The target is a bacterial nucleotide modification associated domain-containing protein, or one domain of it: MTFEMVLKQMQAVHEAKNADYGNSFELAADLLGRPVVEVLLSRMIDKVSRAANLVRSGQAAVADESLADTLLDLANYSVLAMLALRDRGAVEYSR

The starting binder is an antibody Fv: VH: EVQLVESGGGLIQPGGSLRLSCVVSGFTISKYAMSWIRQAPGKGLEWVSVIRKKGITYYADSVKGRFTISRDSSQNTLYLQMNSLRAEDTAVYYCARLLKSEGAWGQGTLVTVSS VL: DIQMTQSPSPLSASVGDRVTITCQASQDIYGELNWYQQKPGKAPKLLIHDKVLLAAGVPSRFSGSGSGTDFTFTISSLQPEDIATYYCQQDNSYPYTFGGGTKVEIK

Residues are numbered sequentially along each chain, without an antibody numbering scheme. Every structure and binding effect here is computed, not measured.

The site is mostly helical. Light CDR-L1 and CDR-L2 meet the target's basic Arg43 and Lys47 and its aromatic Tyr21, Phe25 and Tyr77, while CDR-L1 and CDR-L3 meet its Arg50. Heavy CDR-H2 reaches target Glu65, and CDR-H3 lies by target Ala16 and Lys17. Each variant is built on, and compared with, the best design so far, called the parent sequence.

Would you expect heavy Ile56Ser and Ser101Ile together to destabilise the complex?

Result: No, the complex is predicted to be stabilised. In CDR-H2, Ile56 rests against target Ala63, whereas Ser56 hydrogen-bonds to target Glu65, and nearby heavy Arg52 gains a salt bridge to target Asp69. In CDR-H3, Ile101 gives up the serine's backbone hydrogen bond with target Ala16 and only grazes Asn18. A hydroxyl plausibly suits the acidic patch, but this variant alone cannot divide the credit. Both changes enter the parent sequence.

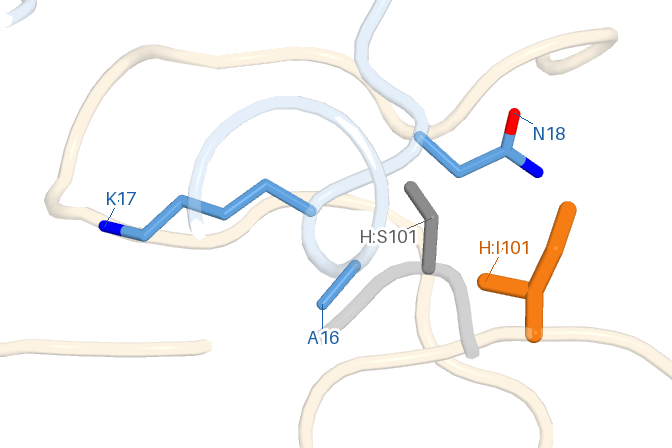
Heavy Ser101Ile near target Ala16, Lys17 and Asn18, with the old side chain gray, the new one orange and target residues blue. The close-ups each come from a single predicted structure, whose polar contacts are dashed; only those that persist from model to model count as bonds in the text.

Where does light Ala55Gln land relative to the parent sequence?

Result: Below it, in predicted binding. This CDR-L2 alanine only brushes target Asn18 and Asp20, and glutamine is just as loosely placed by Lys17 and Asn18. Light Leu53 also loses contact with target Ala19. The longer side chain seems to earn nothing, though these contacts hardly explain the loss. Ala55 stays.

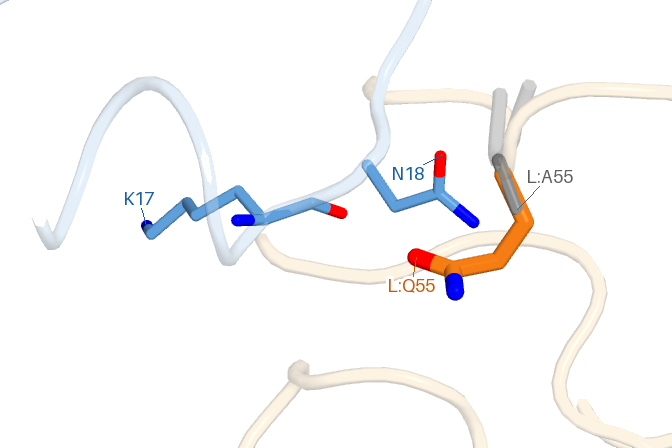
Light Ala55Gln beside target Lys17 and Asn18.

Would you expect light Gly31Asp to help the binder engage the target?

Result: No, it is predicted to hinder engagement severely. The backbone of this CDR-L1 glycine hydrogen-bonds to target Arg43. With aspartate, no reliable bound arrangement emerges, so there are no new contacts to interpret. An acid near arginine sounds attractive, but the spot may lack room or need a backbone shape that favors glycine. Gly31 stays.

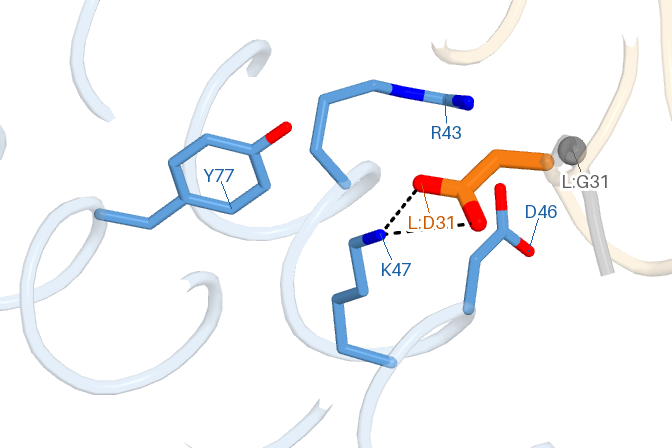
Light Gly31Asp with target Arg43, Asp46, Lys47 and Tyr77.

If light Asn92His and Tyr94Asp were made, would binding suffer?

Result: Yes, predicted binding suffers. In CDR-L3, His92 keeps the asparagine's hydrogen bonds to target Arg50 and adds packing against it. Neither tyrosine nor aspartate at 94 holds a lasting contact. Elsewhere, heavy Arg52 loses its packing on target Glu65 and its salt bridge to Asp69. The cost may be indirect, and neither change can be blamed alone. Both are dropped.

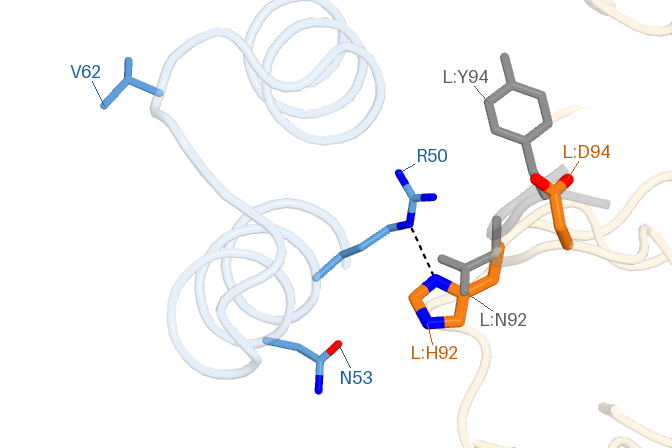
Light Asn92His and Tyr94Asp with target Arg50, Asn53 and Val62.

Would light Leu53Lys hurt the binder's grip?

Result: Yes, the modelled grip is much weaker. This CDR-L2 leucine nestles against target Ala19, Tyr21, Phe25 and Tyr77. Lysine keeps the aromatic contacts and hydrogen-bonds to both tyrosines, but brings a positive charge close to target Lys17, which loses its salt bridge with light Asp50. Repulsion and the cost of burying a charge probably outweigh the new bonds. Leu53 stays.

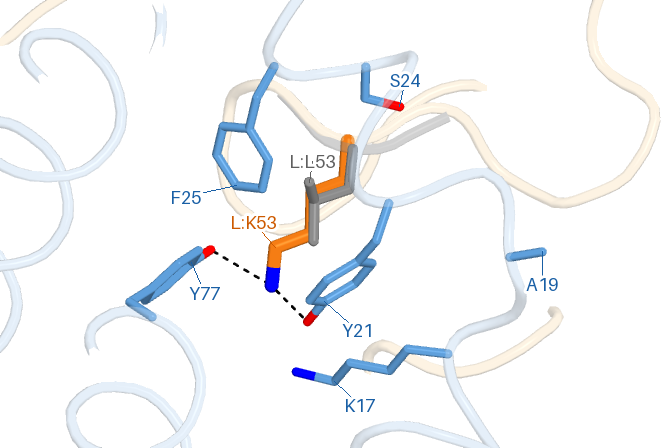
Light Leu53Lys among target Lys17, Ala19, Tyr21, Ser24, Phe25 and Tyr77.

Is the effect of heavy Ser56Ile on affinity positive, negative or null?

Result: Negative, by prediction. Restoring isoleucine trades the hydrogen bond to target Glu65 for packing on Ala61, and heavy Arg52 loses its salt bridge to target Asp69. Because heavy Ile101 remains, this isolates position 56 and suggests that a small polar side chain suits the acidic patch better. Ser56 stays.

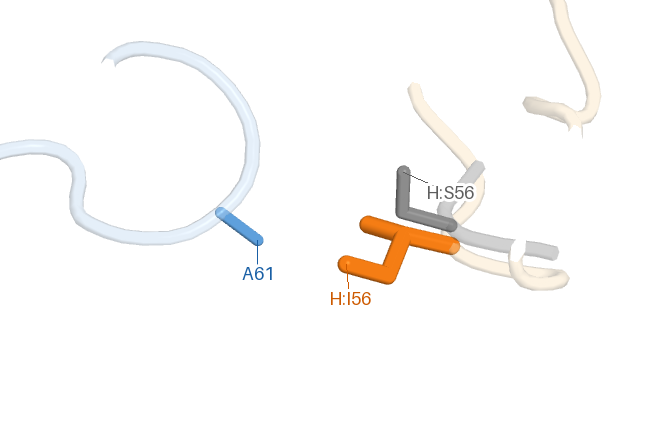
Heavy Ser56Ile near target Ala61, with the old binder laid onto the new pose.

Would you expect light Tyr30Asp to destabilise the complex?

Result: Yes, a large destabilisation is predicted. The CDR-L1 tyrosine lies across target Ser49, Arg50 and Asn53. Aspartate keeps hydrogen bonds to Arg43 and Asn53 and adds one to Ser49, but no longer packs on Asn53 and forms no salt bridge with Arg50. The salt bridges from heavy Arg52 to target Asp69 and light Asp50 to target Lys17 also go. The ring's broad surface seems worth more than an added hydrogen bond. Tyr30 stays.

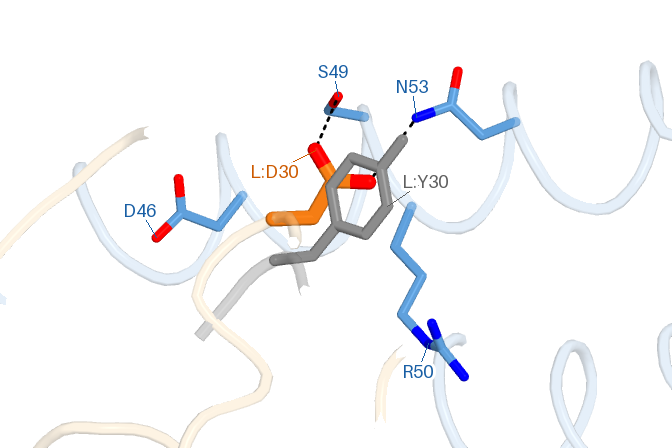
Light Tyr30Asp with target Asp46, Ser49, Arg50 and Asn53.

Where does light Leu54Met land relative to the parent sequence?

Result: It is predicted to fall below it. Leu54, in CDR-L2, uses its backbone to hydrogen-bond with target Asp20 and Ser24. Methionine keeps the Ser24 bond and touches Asn23 but loses the Asp20 bond, while light Leu53 and Ala56 lose their packing on target Ala19 and Asn18. The swap may unsettle how the two loops lie together. Leu54 stays.

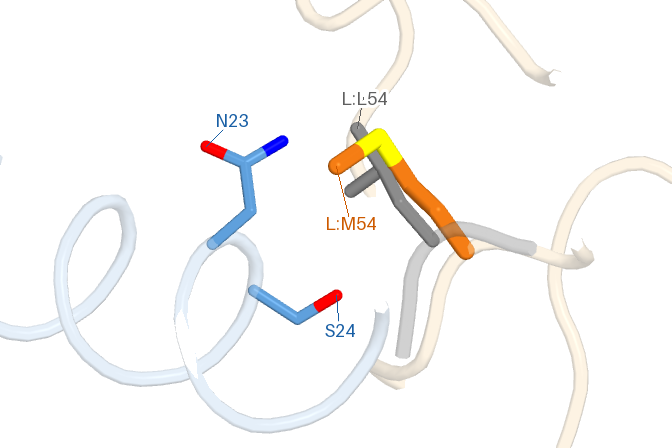
Light Leu54Met beside target Asn23 and Ser24.

Would you expect light Gly31Asn to help engagement?

Result: No, the prediction is far poorer engagement. Glycine offers its backbone to target Arg43, while asparagine yields no trustworthy model of the complex. Since asparagine is neutral, charge alone is unlikely to explain the aspartate result. The parent sequence is unchanged.

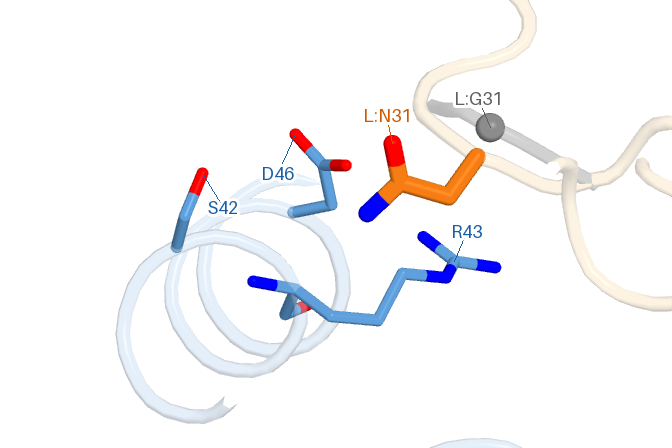
Light Gly31Asn, laid onto the earlier design's pose, with target Ser42, Arg43 and Asp46.

If light Gly31Gln were made, would binding suffer?

Result: Yes, it is expected to suffer badly. Even this longer, more flexible amide leaves the bound arrangement uncertain, so the fate of the bond to target Arg43 cannot be read. All the replacements fit a need for glycine's small size or backbone freedom. Gly31 is kept.

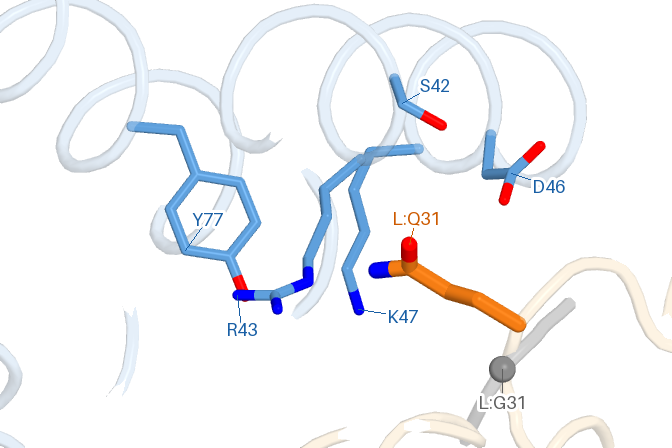
Light Gly31Gln with target Ser42, Arg43, Asp46, Lys47 and Tyr77.

Would heavy Lys100Gly hurt the binder's grip?

Result: No, it improves the predicted grip. The CDR-H3 lysine hydrogen-bonds to the backbone of target Glu15 and packs on Ala16 and Asn18, whereas glycine only skims Ala16 and Lys17. Its neighbours step in: heavy Arg97 bonds to the backbone of target Ala16, and heavy Leu99 packs on Lys17. Removing a long, positive side chain may let the loop settle near the target's own lysine. Gly100 joins the parent sequence.

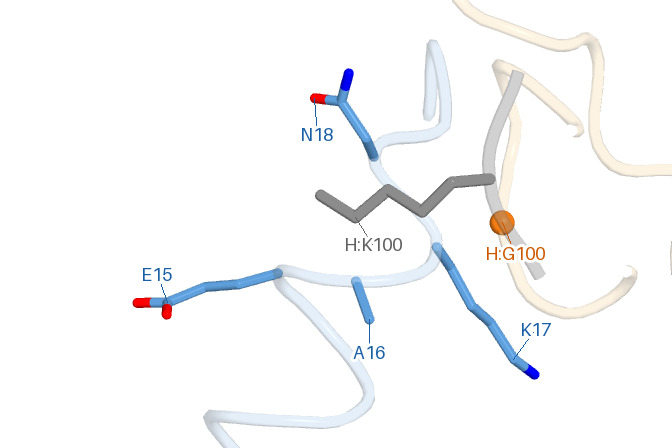
Heavy Lys100Gly beside target Glu15, Ala16, Lys17 and Asn18.

Is the effect of light Asp50Glu on affinity positive, negative or null?

Result: About null, as computed. In CDR-L2, either acid forms salt bridges with target Lys17, Arg43 and Lys47 and hydrogen-bonds to Tyr77, despite the like charge of Asp73 nearby. Surrounding packing is reshuffled, but the basic cluster appears to accept the extra length. With no clear gain, Asp50 stays.

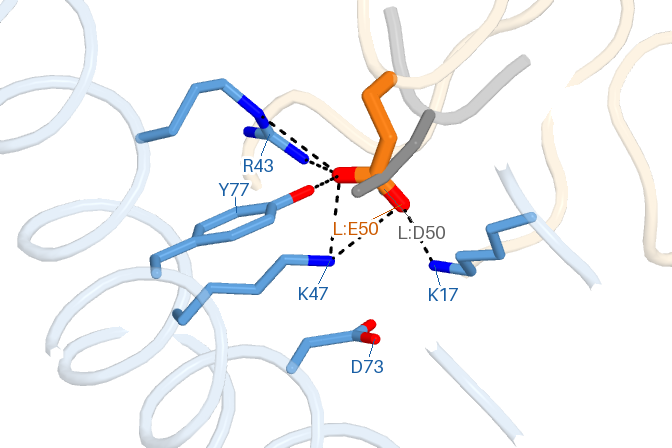
Light Asp50Glu among target Lys17, Arg43, Lys47, Asp73 and Tyr77.

Would you expect light Val52Phe to destabilise the complex?

Result: No, the model points to a more stable complex. In the parent sequence, this CDR-L2 valine packs only on target Arg43. Phenylalanine keeps that contact and reaches Ser24, Phe25, Ala28, Val39 and Tyr77, although light Leu53 loses touch with target Phe25. The ring appears to fill a largely nonpolar pocket that valine leaves open. Phe52 is carried forward.

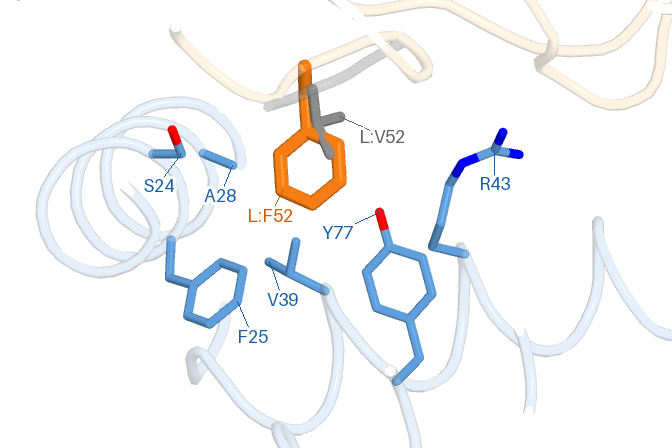
Light Val52Phe among target Ser24, Phe25, Ala28, Val39, Arg43 and Tyr77.

Where does light Asp50Ala land relative to the parent sequence?

Result: Far below it, in predicted binding. Alanine merely rests against target Arg43, giving up the salt bridges to Arg43 and Lys47 and the hydrogen bond to Tyr77. The binder shifts, and new contacts with target Asp20 and Tyr21 evidently do not compensate. Since glutamate is tolerated, the carboxylate is probably what matters. Asp50 stays.

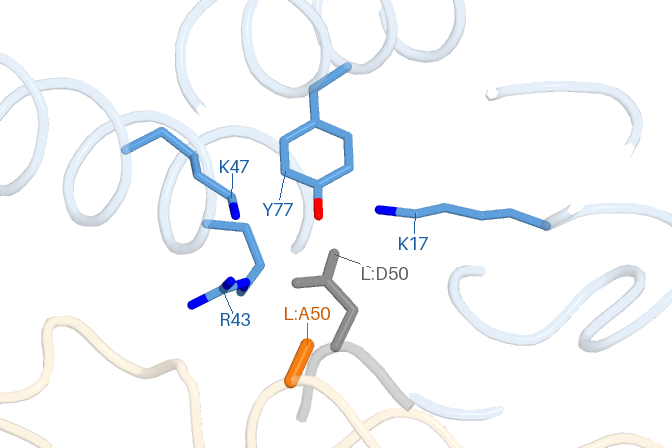
Light Asp50Ala with target Lys17, Arg43, Lys47 and Tyr77.

Would you expect light His49Gln to help engagement?

Result: No, predicted engagement is about the same. This framework histidine packs on target Lys17. Glutamine does too and adds a hydrogen bond to its backbone, perhaps gaining little because that bond replaces one with water. His49 stays.

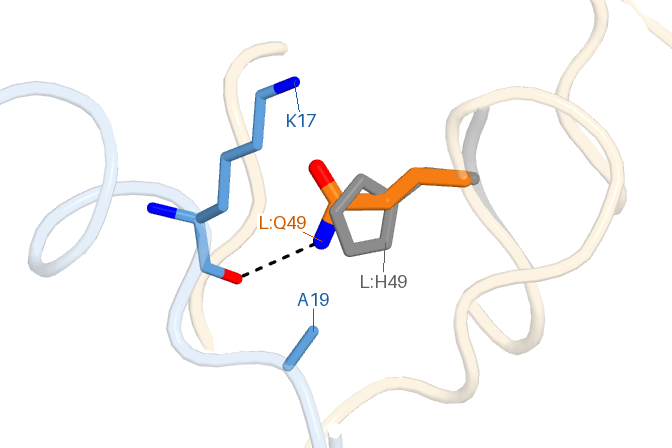
Light His49Gln near target Lys17 and Ala19.

The best design overall carries heavy Ile56Ser, Lys100Gly and Ser101Ile with light Val52Phe. It is predicted to bind far better than the start, with a confidently modelled interface.

Its sequence is: VH: EVQLVESGGGLIQPGGSLRLSCVVSGFTISKYAMSWIRQAPGKGLEWVSVIRKKGSTYYADSVKGRFTISRDSSQNTLYLQMNSLRAEDTAVYYCARLLGIEGAWGQGTLVTVSS VL: DIQMTQSPSPLSASVGDRVTITCQASQDIYGELNWYQQKPGKAPKLLIHDKFLLAAGVPSRFSGSGSGTDFTFTISSLQPEDIATYYCQQDNSYPYTFGGGTKVEIK

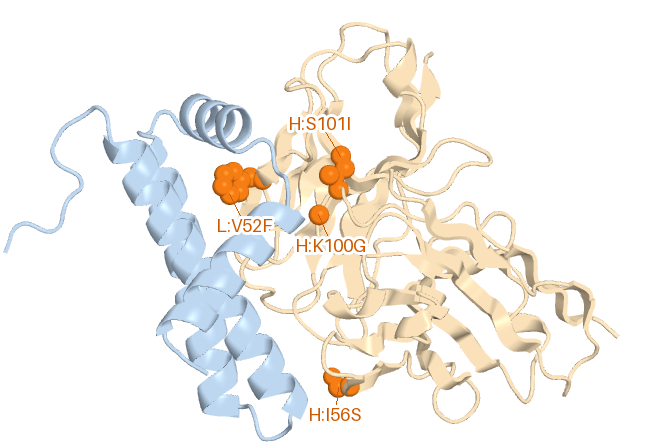
The final complex, with the target pale blue, the binder pale orange and side chains that differ from the start as orange spheres.

What does this target want from a binder? The predictions favor an interface carried mainly by light CDR-L1 and CDR-L2. They favor an acid at light 50 facing target Arg43 and Lys47, supported by light Glu32, and glycine at light 31. Light 30 does best with a broad ring across target Ser49, Arg50 and Asn53, light 52 with an aromatic in the pocket by target Phe25 and Val39, and light 53 with a nonpolar side chain against target Tyr21. On the heavy chain, they favor a small hydrogen-bond donor at 56 for target Glu65, and glycine over lysine at 100.

The predictions argue against adding a polar side chain at light 31, removing the acid at light 50, or putting lysine at light 53 or aspartate at light 30. They also favor leaving light Leu54 and Ala55 as they are beside the target's Asn18–Asp20 loop. At this site, an extra hydrogen bond alone does not ensure better predicted binding, and a side chain's shape and charge need to suit its surroundings.